A phenylalanine near the start of a helix is the landmark of this site on the CipC-like antibiotic response protein from leotiomyceta. Farther along that helix, glycines leave a low stretch of surface bordered by acids and lysines.

The target sequence is: MFGWDDAQQSHQEVYGQGGYDNQAKFSHELIGGAAAFEGMKLFEDRQRSEGKPVSHQFAKELLAGFVGGEVDKLAETKGMDAWDAEQAKRKGKQQAENMYDQHYDGMDQYNPNQRDQPNFNY

The starting design, a 64-residue minibinder, is: QRLARARLLADAERDAREQASIDDPEELELMASMTEDFLAERFGEDIGREVRRIFDERLAELRQ

Every structure here is computed, and every effect on binding is a model's judgment of the interface, with nothing measured.

The binder's first helix faces the target's charged residues, while its second covers the landmark, target Phe58, and reaches target Phe66 and Gly69. Each candidate is built on the best design so far, the incumbent, and compared with it.

With lysine in place of binder Glu27, predicted affinity comes out far behind the incumbent's. The glutamate, in the second helix, hydrogen-bonds to target Ser55, including its backbone, and rests against target Phe58. Lysine cannot accept hydrogen bonds, which may matter, but the model finds no reliable placement for this candidate.

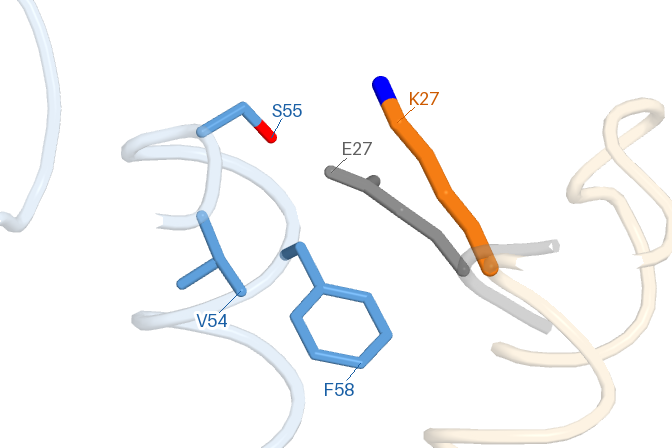
Lysine in place of Glu27 near target Val54, Ser55 and Phe58, with the old side chain gray, the new one orange and target residues blue. Throughout, dashed lines are the polar contacts of just the one model drawn; only those that persist from model to model count as bonds in the text.

Predicted binding with aspartate in place of binder Gln19 worsens. The glutamine, late in the first helix, lies against target Glu61 and hydrogen-bonds to its backbone. Aspartate only grazes that residue, plausibly because it is shorter and brings acid toward acid. Binder Asp15 also loses its salt bridges to target Lys89 and Lys93, though binder Asp11 gains one to the former.

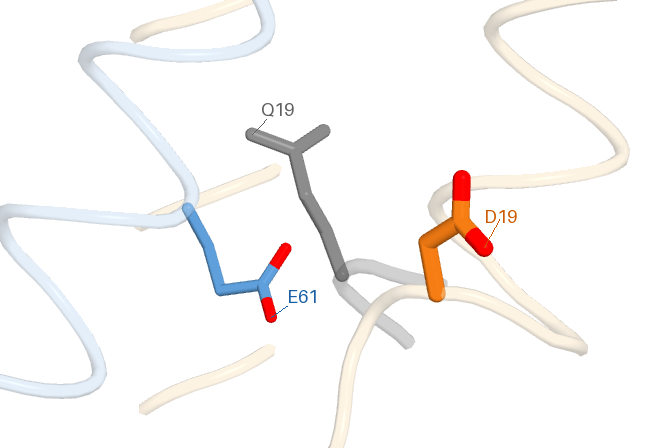
Aspartate in place of Gln19 near target Glu61, with the old binder overlaid on the new pose.

A candidate with phenylalanine in place of binder Glu27 and valine in place of Met31 is predicted to bind much like the incumbent. It sits differently, however, with the new ring against target Arg46, Gln47 and Glu50. Where methionine covered target Phe58, Glu61 and Leu62, valine just brushes the leucine. A tie in another pose says little about either edit in the original one.

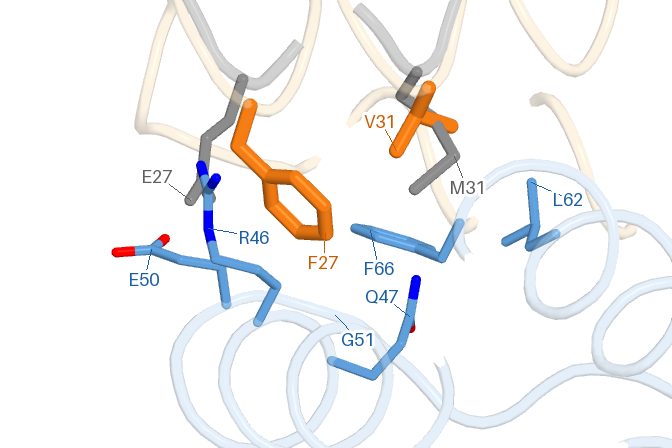
Phenylalanine in place of Glu27 and valine in place of Met31, with the old binder overlaid on the new pose, and target Arg46, Gln47, Glu50, Leu62 and Phe66.

Taken on its own, serine in place of binder Phe38 appears strongly to disfavor binding in the model. The ring, in the second helix, lies on target Phe66 and Gly69. Glycine has no side chain, so a flat neighbor can settle close to the backbone. Small, polar serine presumably leaves that space unfilled, and no dependable pose emerges.

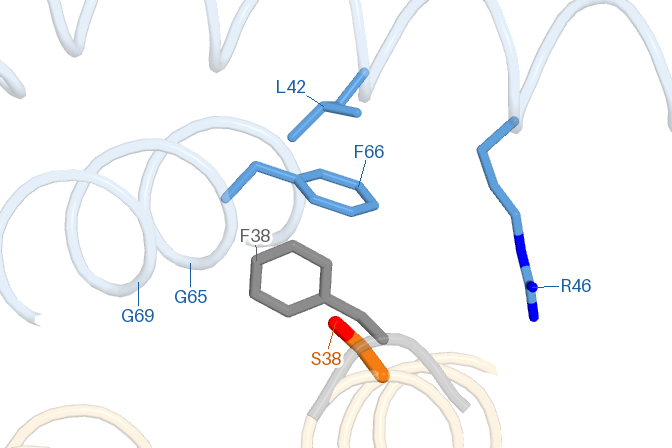
Serine in place of Phe38 near target Leu42, Phe66 and Gly69.

Arginines in place of binder Glu18 and Gln19 leave the predicted hold on the target looser. Arg19 preserves both of the glutamine's contacts with target Glu61, but Arg18 gives up the salt bridge to target Lys93, and binder Arg14 loses its own to target Glu86. Those lost charge pairs could explain the result, although neither edit is tested alone.

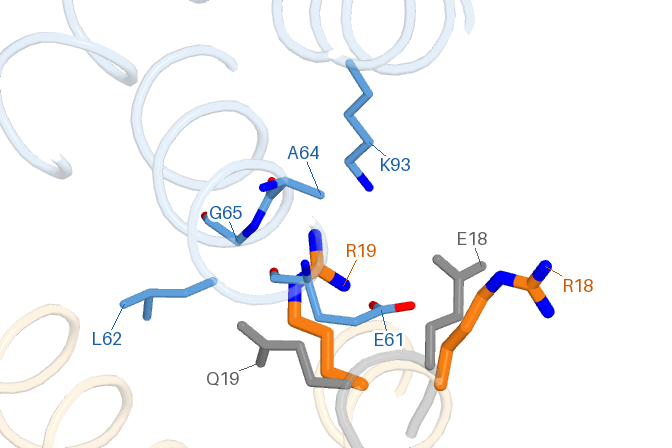
Arginines in place of Glu18 and Gln19 near target Glu61 and Lys93.

Swap in asparagine in place of binder Asp11 and the design ends up a stronger predicted binder. The aspartate, in the first helix, sat close to another negative charge, target Asp72. Asparagine is similar in size but neutral, and only lightly touches target Asp72 and Lys89, so relief of repulsion is the likely benefit. Elsewhere, binder Phe38 gains contact with target Leu42, while binder Met34 leaves target Phe58. This candidate becomes the incumbent, and Asn11 carries forward.

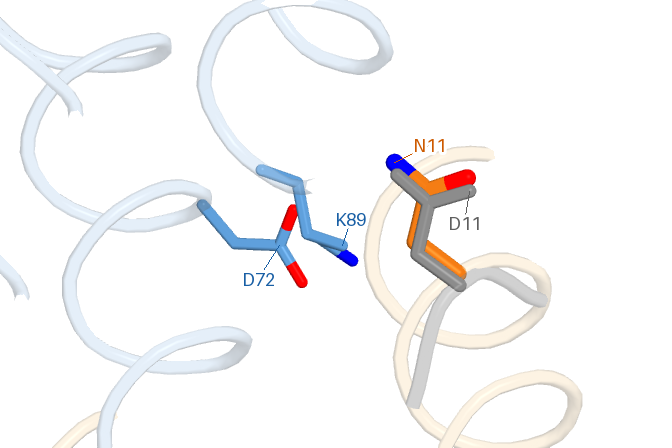
Asparagine in place of Asp11 near target Asp72 and Lys89.

With isoleucine in place of binder Phe38, computed affinity comes out far behind. Isoleucine still meets target Phe66 and picks up Arg46, but it loses target Leu42 and Gly69. Binder Phe43 also parts from target Lys73. Being hydrophobic seems insufficient here, since a branched side chain cannot reproduce the broad face of a ring.

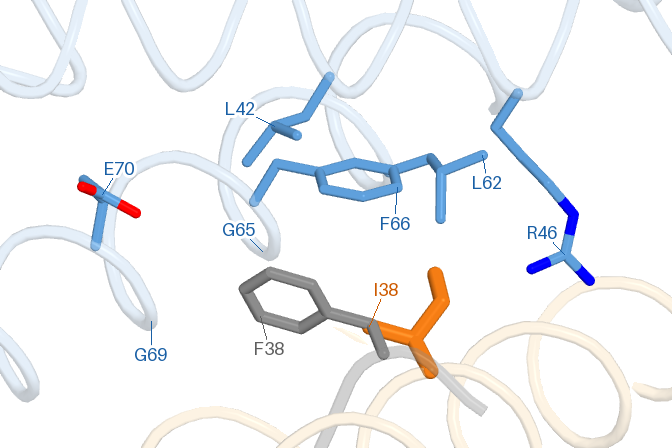
Isoleucine in place of Phe38 near target Leu42, Arg46, Phe66 and Gly69.

Predicted binding with glycine in place of binder Met31 and methionine in place of Phe38 worsens sharply. Glycine, which also tends to destabilize helices, scarcely reaches target Phe58 and Leu62. Met38 retains only target Phe66 of the ring's partners, and binder Gln19 loses its hydrogen bond to target Glu61. Two hydrophobic patches thin out together, so the cost cannot be assigned to one.

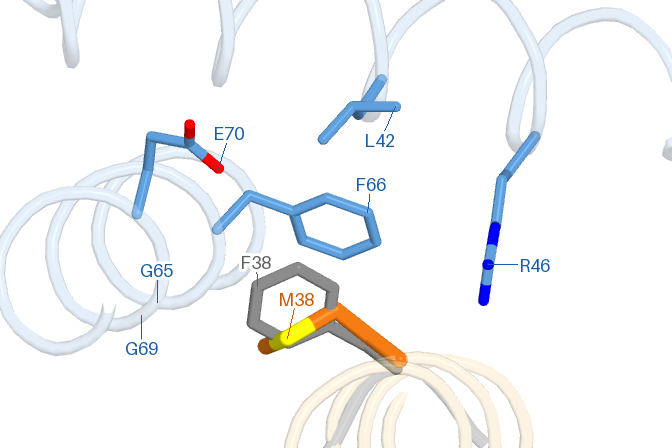
Methionine in place of Phe38 near target Leu42, Phe66 and Gly69.

A candidate with proline in place of binder Asp15 trails the incumbent badly in predicted binding. Although close to target Asp72, the aspartate formed salt bridges with target Lys89 and Lys93. Proline makes no lasting contact, and the bridge from binder Glu18 to target Lys93 goes too. Proline also lacks the backbone hydrogen that a helix needs, so distortion may compound the lost charge.

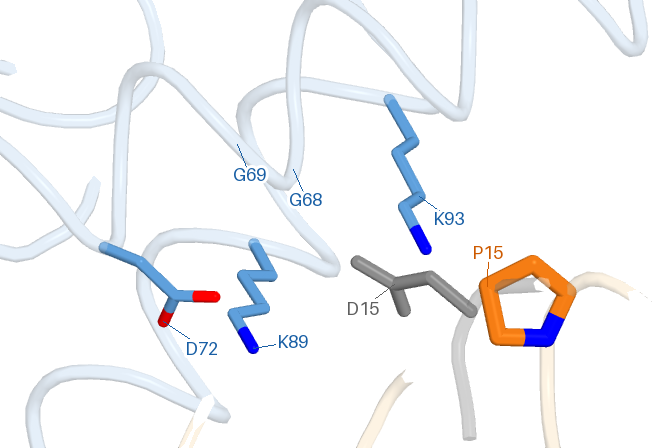
Proline in place of Asp15 near target Asp72, Lys89 and Lys93.

Taken together, phenylalanine in place of binder Arg7 and tyrosine in place of Glu27 appear heavily to disfavor computed binding. Phe7 rests on target Ala82, as the arginine did. Tyr27 lies against target Val54, Ser55 and Phe58 and keeps the bond to the serine's backbone, though it drops the other hydrogen bond to that residue. With so much preserved, the contacts do not explain the size of the loss.

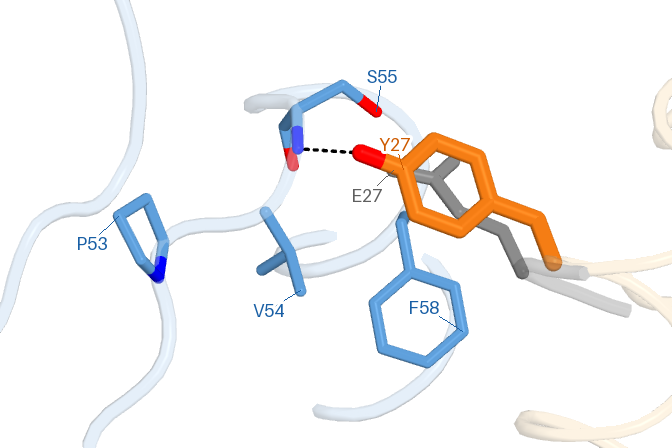
Tyrosine in place of Glu27 near target Val54, Ser55 and Phe58.

Threonine in place of binder Ile22, with histidine in place of Asp37, leaves the predicted hold much looser. Isoleucine, in the loop between the helices, nestled against target Gln57 and Phe58, whereas the smaller, more polar threonine finds no stable partner. Binder Glu27 also loses its bond to the backbone of target Ser55. His37 hydrogen-bonds to and leans on target Arg46, which the aspartate hardly reached, but a new bond need not mean a better design.

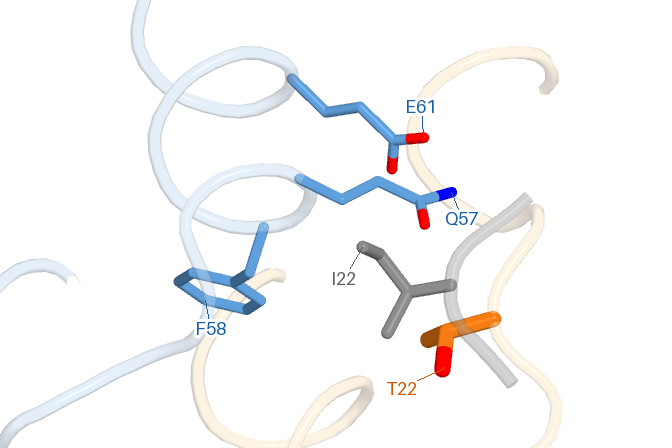
Threonine in place of Ile22 near target Gln57, Phe58 and Glu61.

Swap in lysine in place of binder Gln19 and the design ends up a weaker predicted binder. A positive charge beside target Glu61 looks attractive, yet lysine forms no salt bridge, loses the backbone hydrogen bond and merely skims target Glu61, Leu62 and Gly65. As with aspartate here, binder Asp15 loses both lysine partners. Glutamine may therefore help seat the whole first helix.

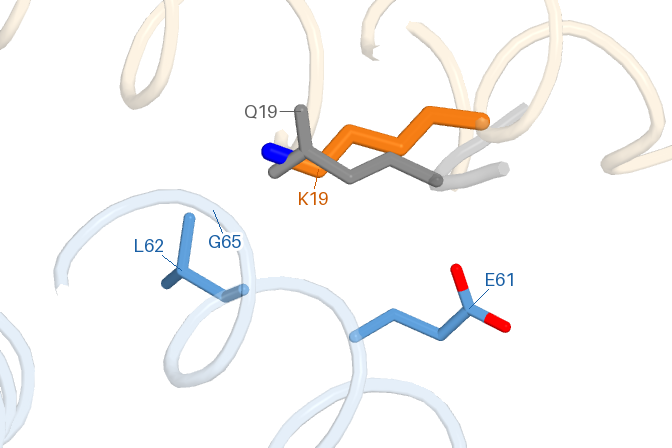
Lysine in place of Gln19 near target Glu61, Leu62 and Gly65.

With arginine in place of binder Ser21, predicted affinity comes out behind. The serine, at the end of the first helix, made only glancing contact with target Gln57 and Glu61, and arginine makes nothing persistent. Binder Glu27 loses its bond to the backbone of target Ser55, suggesting a disturbance that spreads across the loop.

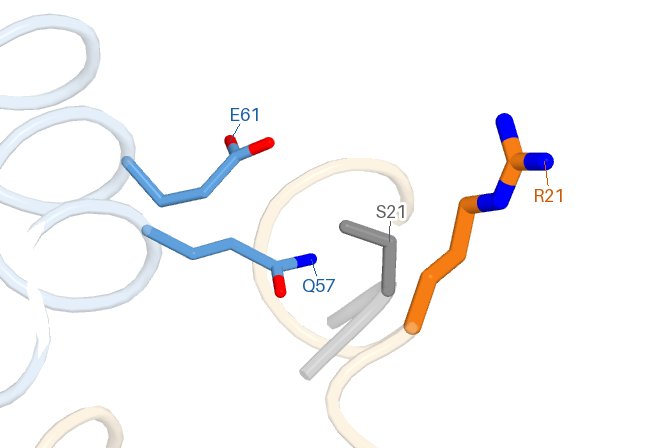
Arginine in place of Ser21 near target Gln57 and Glu61.

Predicted binding with isoleucine in place of binder Leu8 and arginine in place of Ala12 improves. Leucine lay on target Asp72, while isoleucine only brushes target Glu76. Alanine had no regular partner, but arginine stretches over target Gly68 and Gly69, hydrogen-bonds to the backbone of the former and makes a salt bridge with target Asp72. Binder Asn11 now hydrogen-bonds to that aspartate too.

There are costs, as Arg12 approaches the like-charged target Lys89, binder Asp15 loses its bridge to that lysine, and binder Glu18 loses its bridge to target Lys93. The arginine's contacts offer a plausible explanation for the gain, but the edits are never separated. Both carry forward in the new incumbent.

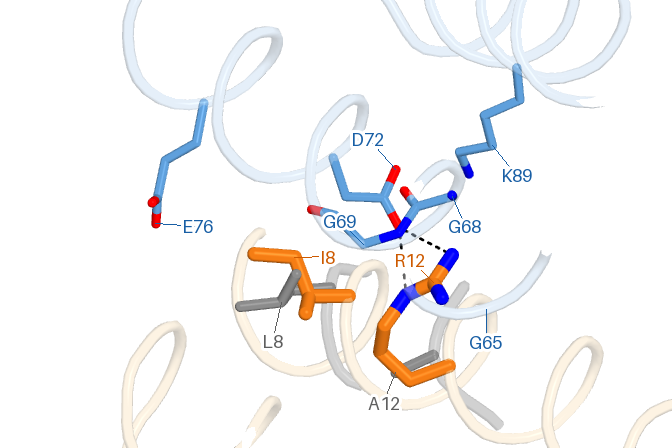
Isoleucine in place of Leu8 and arginine in place of Ala12 near target Gly68, Gly69, Asp72, Glu76 and Lys89.

A candidate with only methionine in place of binder Phe38 trails this incumbent in predicted binding. Methionine again keeps target Phe66 while missing Leu42 and Gly69, and binder Phe43 slips off target Asp72. Binder Arg7 gains a hydrogen bond to the backbone of target Met80, but a flexible chain still seems a poor substitute for the ring.

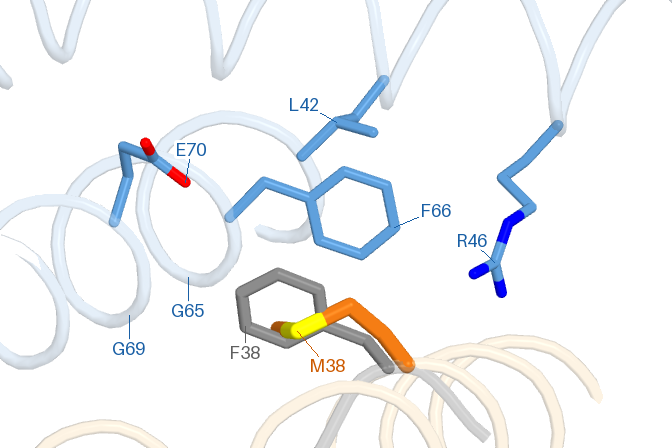
Methionine in place of Phe38 near target Leu42, Phe66 and Gly69.

Taken together, serine in place of binder Asn11 and isoleucine in place of Gln19 appear strongly to disfavor predicted binding. Serine hydrogen-bonds to target Asp72 and Lys89 but lacks asparagine's snug fit against the aspartate. Isoleucine still touches target Glu61, with no polar group to bond to its backbone. Either loss could contribute.

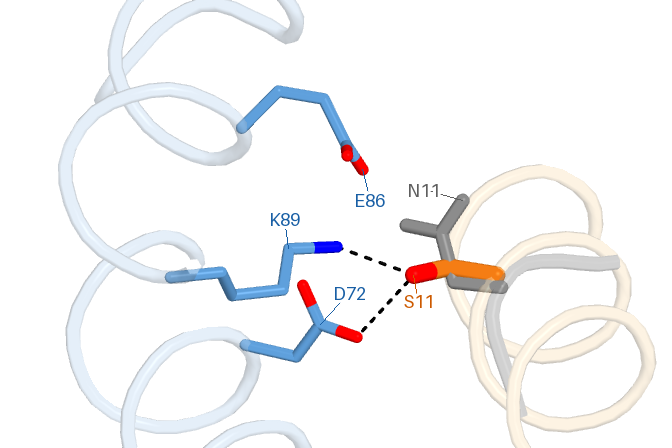
Serine in place of Asn11 near target Asp72, Glu86 and Lys89.

The best design overall carries Ile8, Asn11 and Arg12. It has a confidently modelled interface and is predicted to bind far better than the start.

Its sequence is: QRLARARILANRERDAREQASIDDPEELELMASMTEDFLAERFGEDIGREVRRIFDERLAELRQ

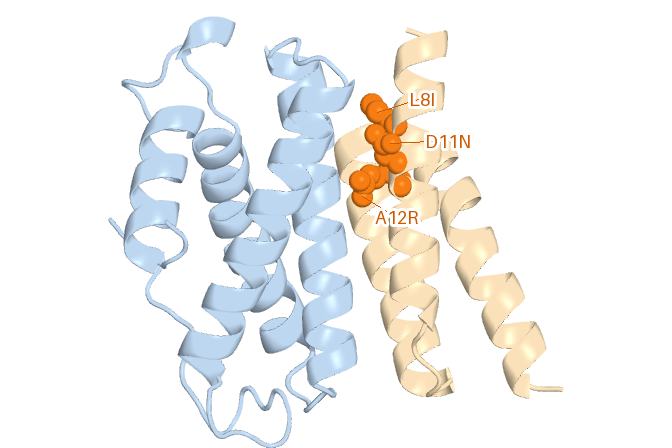
The final complex, with the target pale blue, the binder pale orange and the side chains that differ from the start as orange spheres.

For this target, the predictions favor hydrophobic cover flanked by well-placed polar groups. The clearest preference is phenylalanine at binder position 38, spanning target Leu42, Phe66 and Gly69, where serine, isoleucine and methionine all fall short. Binder Ile22, Leu30 and Met31 cover target Phe58, and keeping their bulk looks prudent, though that evidence comes from paired edits at positions 22 and 31.

Around target Asp72, the predictions favor a neutral amide at binder position 11 and, together with Ile8, an arginine at 12. They also favor keeping binder Asp15 paired with target Lys93, binder Gln19 bonded to the backbone of target Glu61, and binder Glu27 beside target Ser55. They argue against an acid at 11, proline at 15, a charge at 19, arginine at 21 and lysine at 27.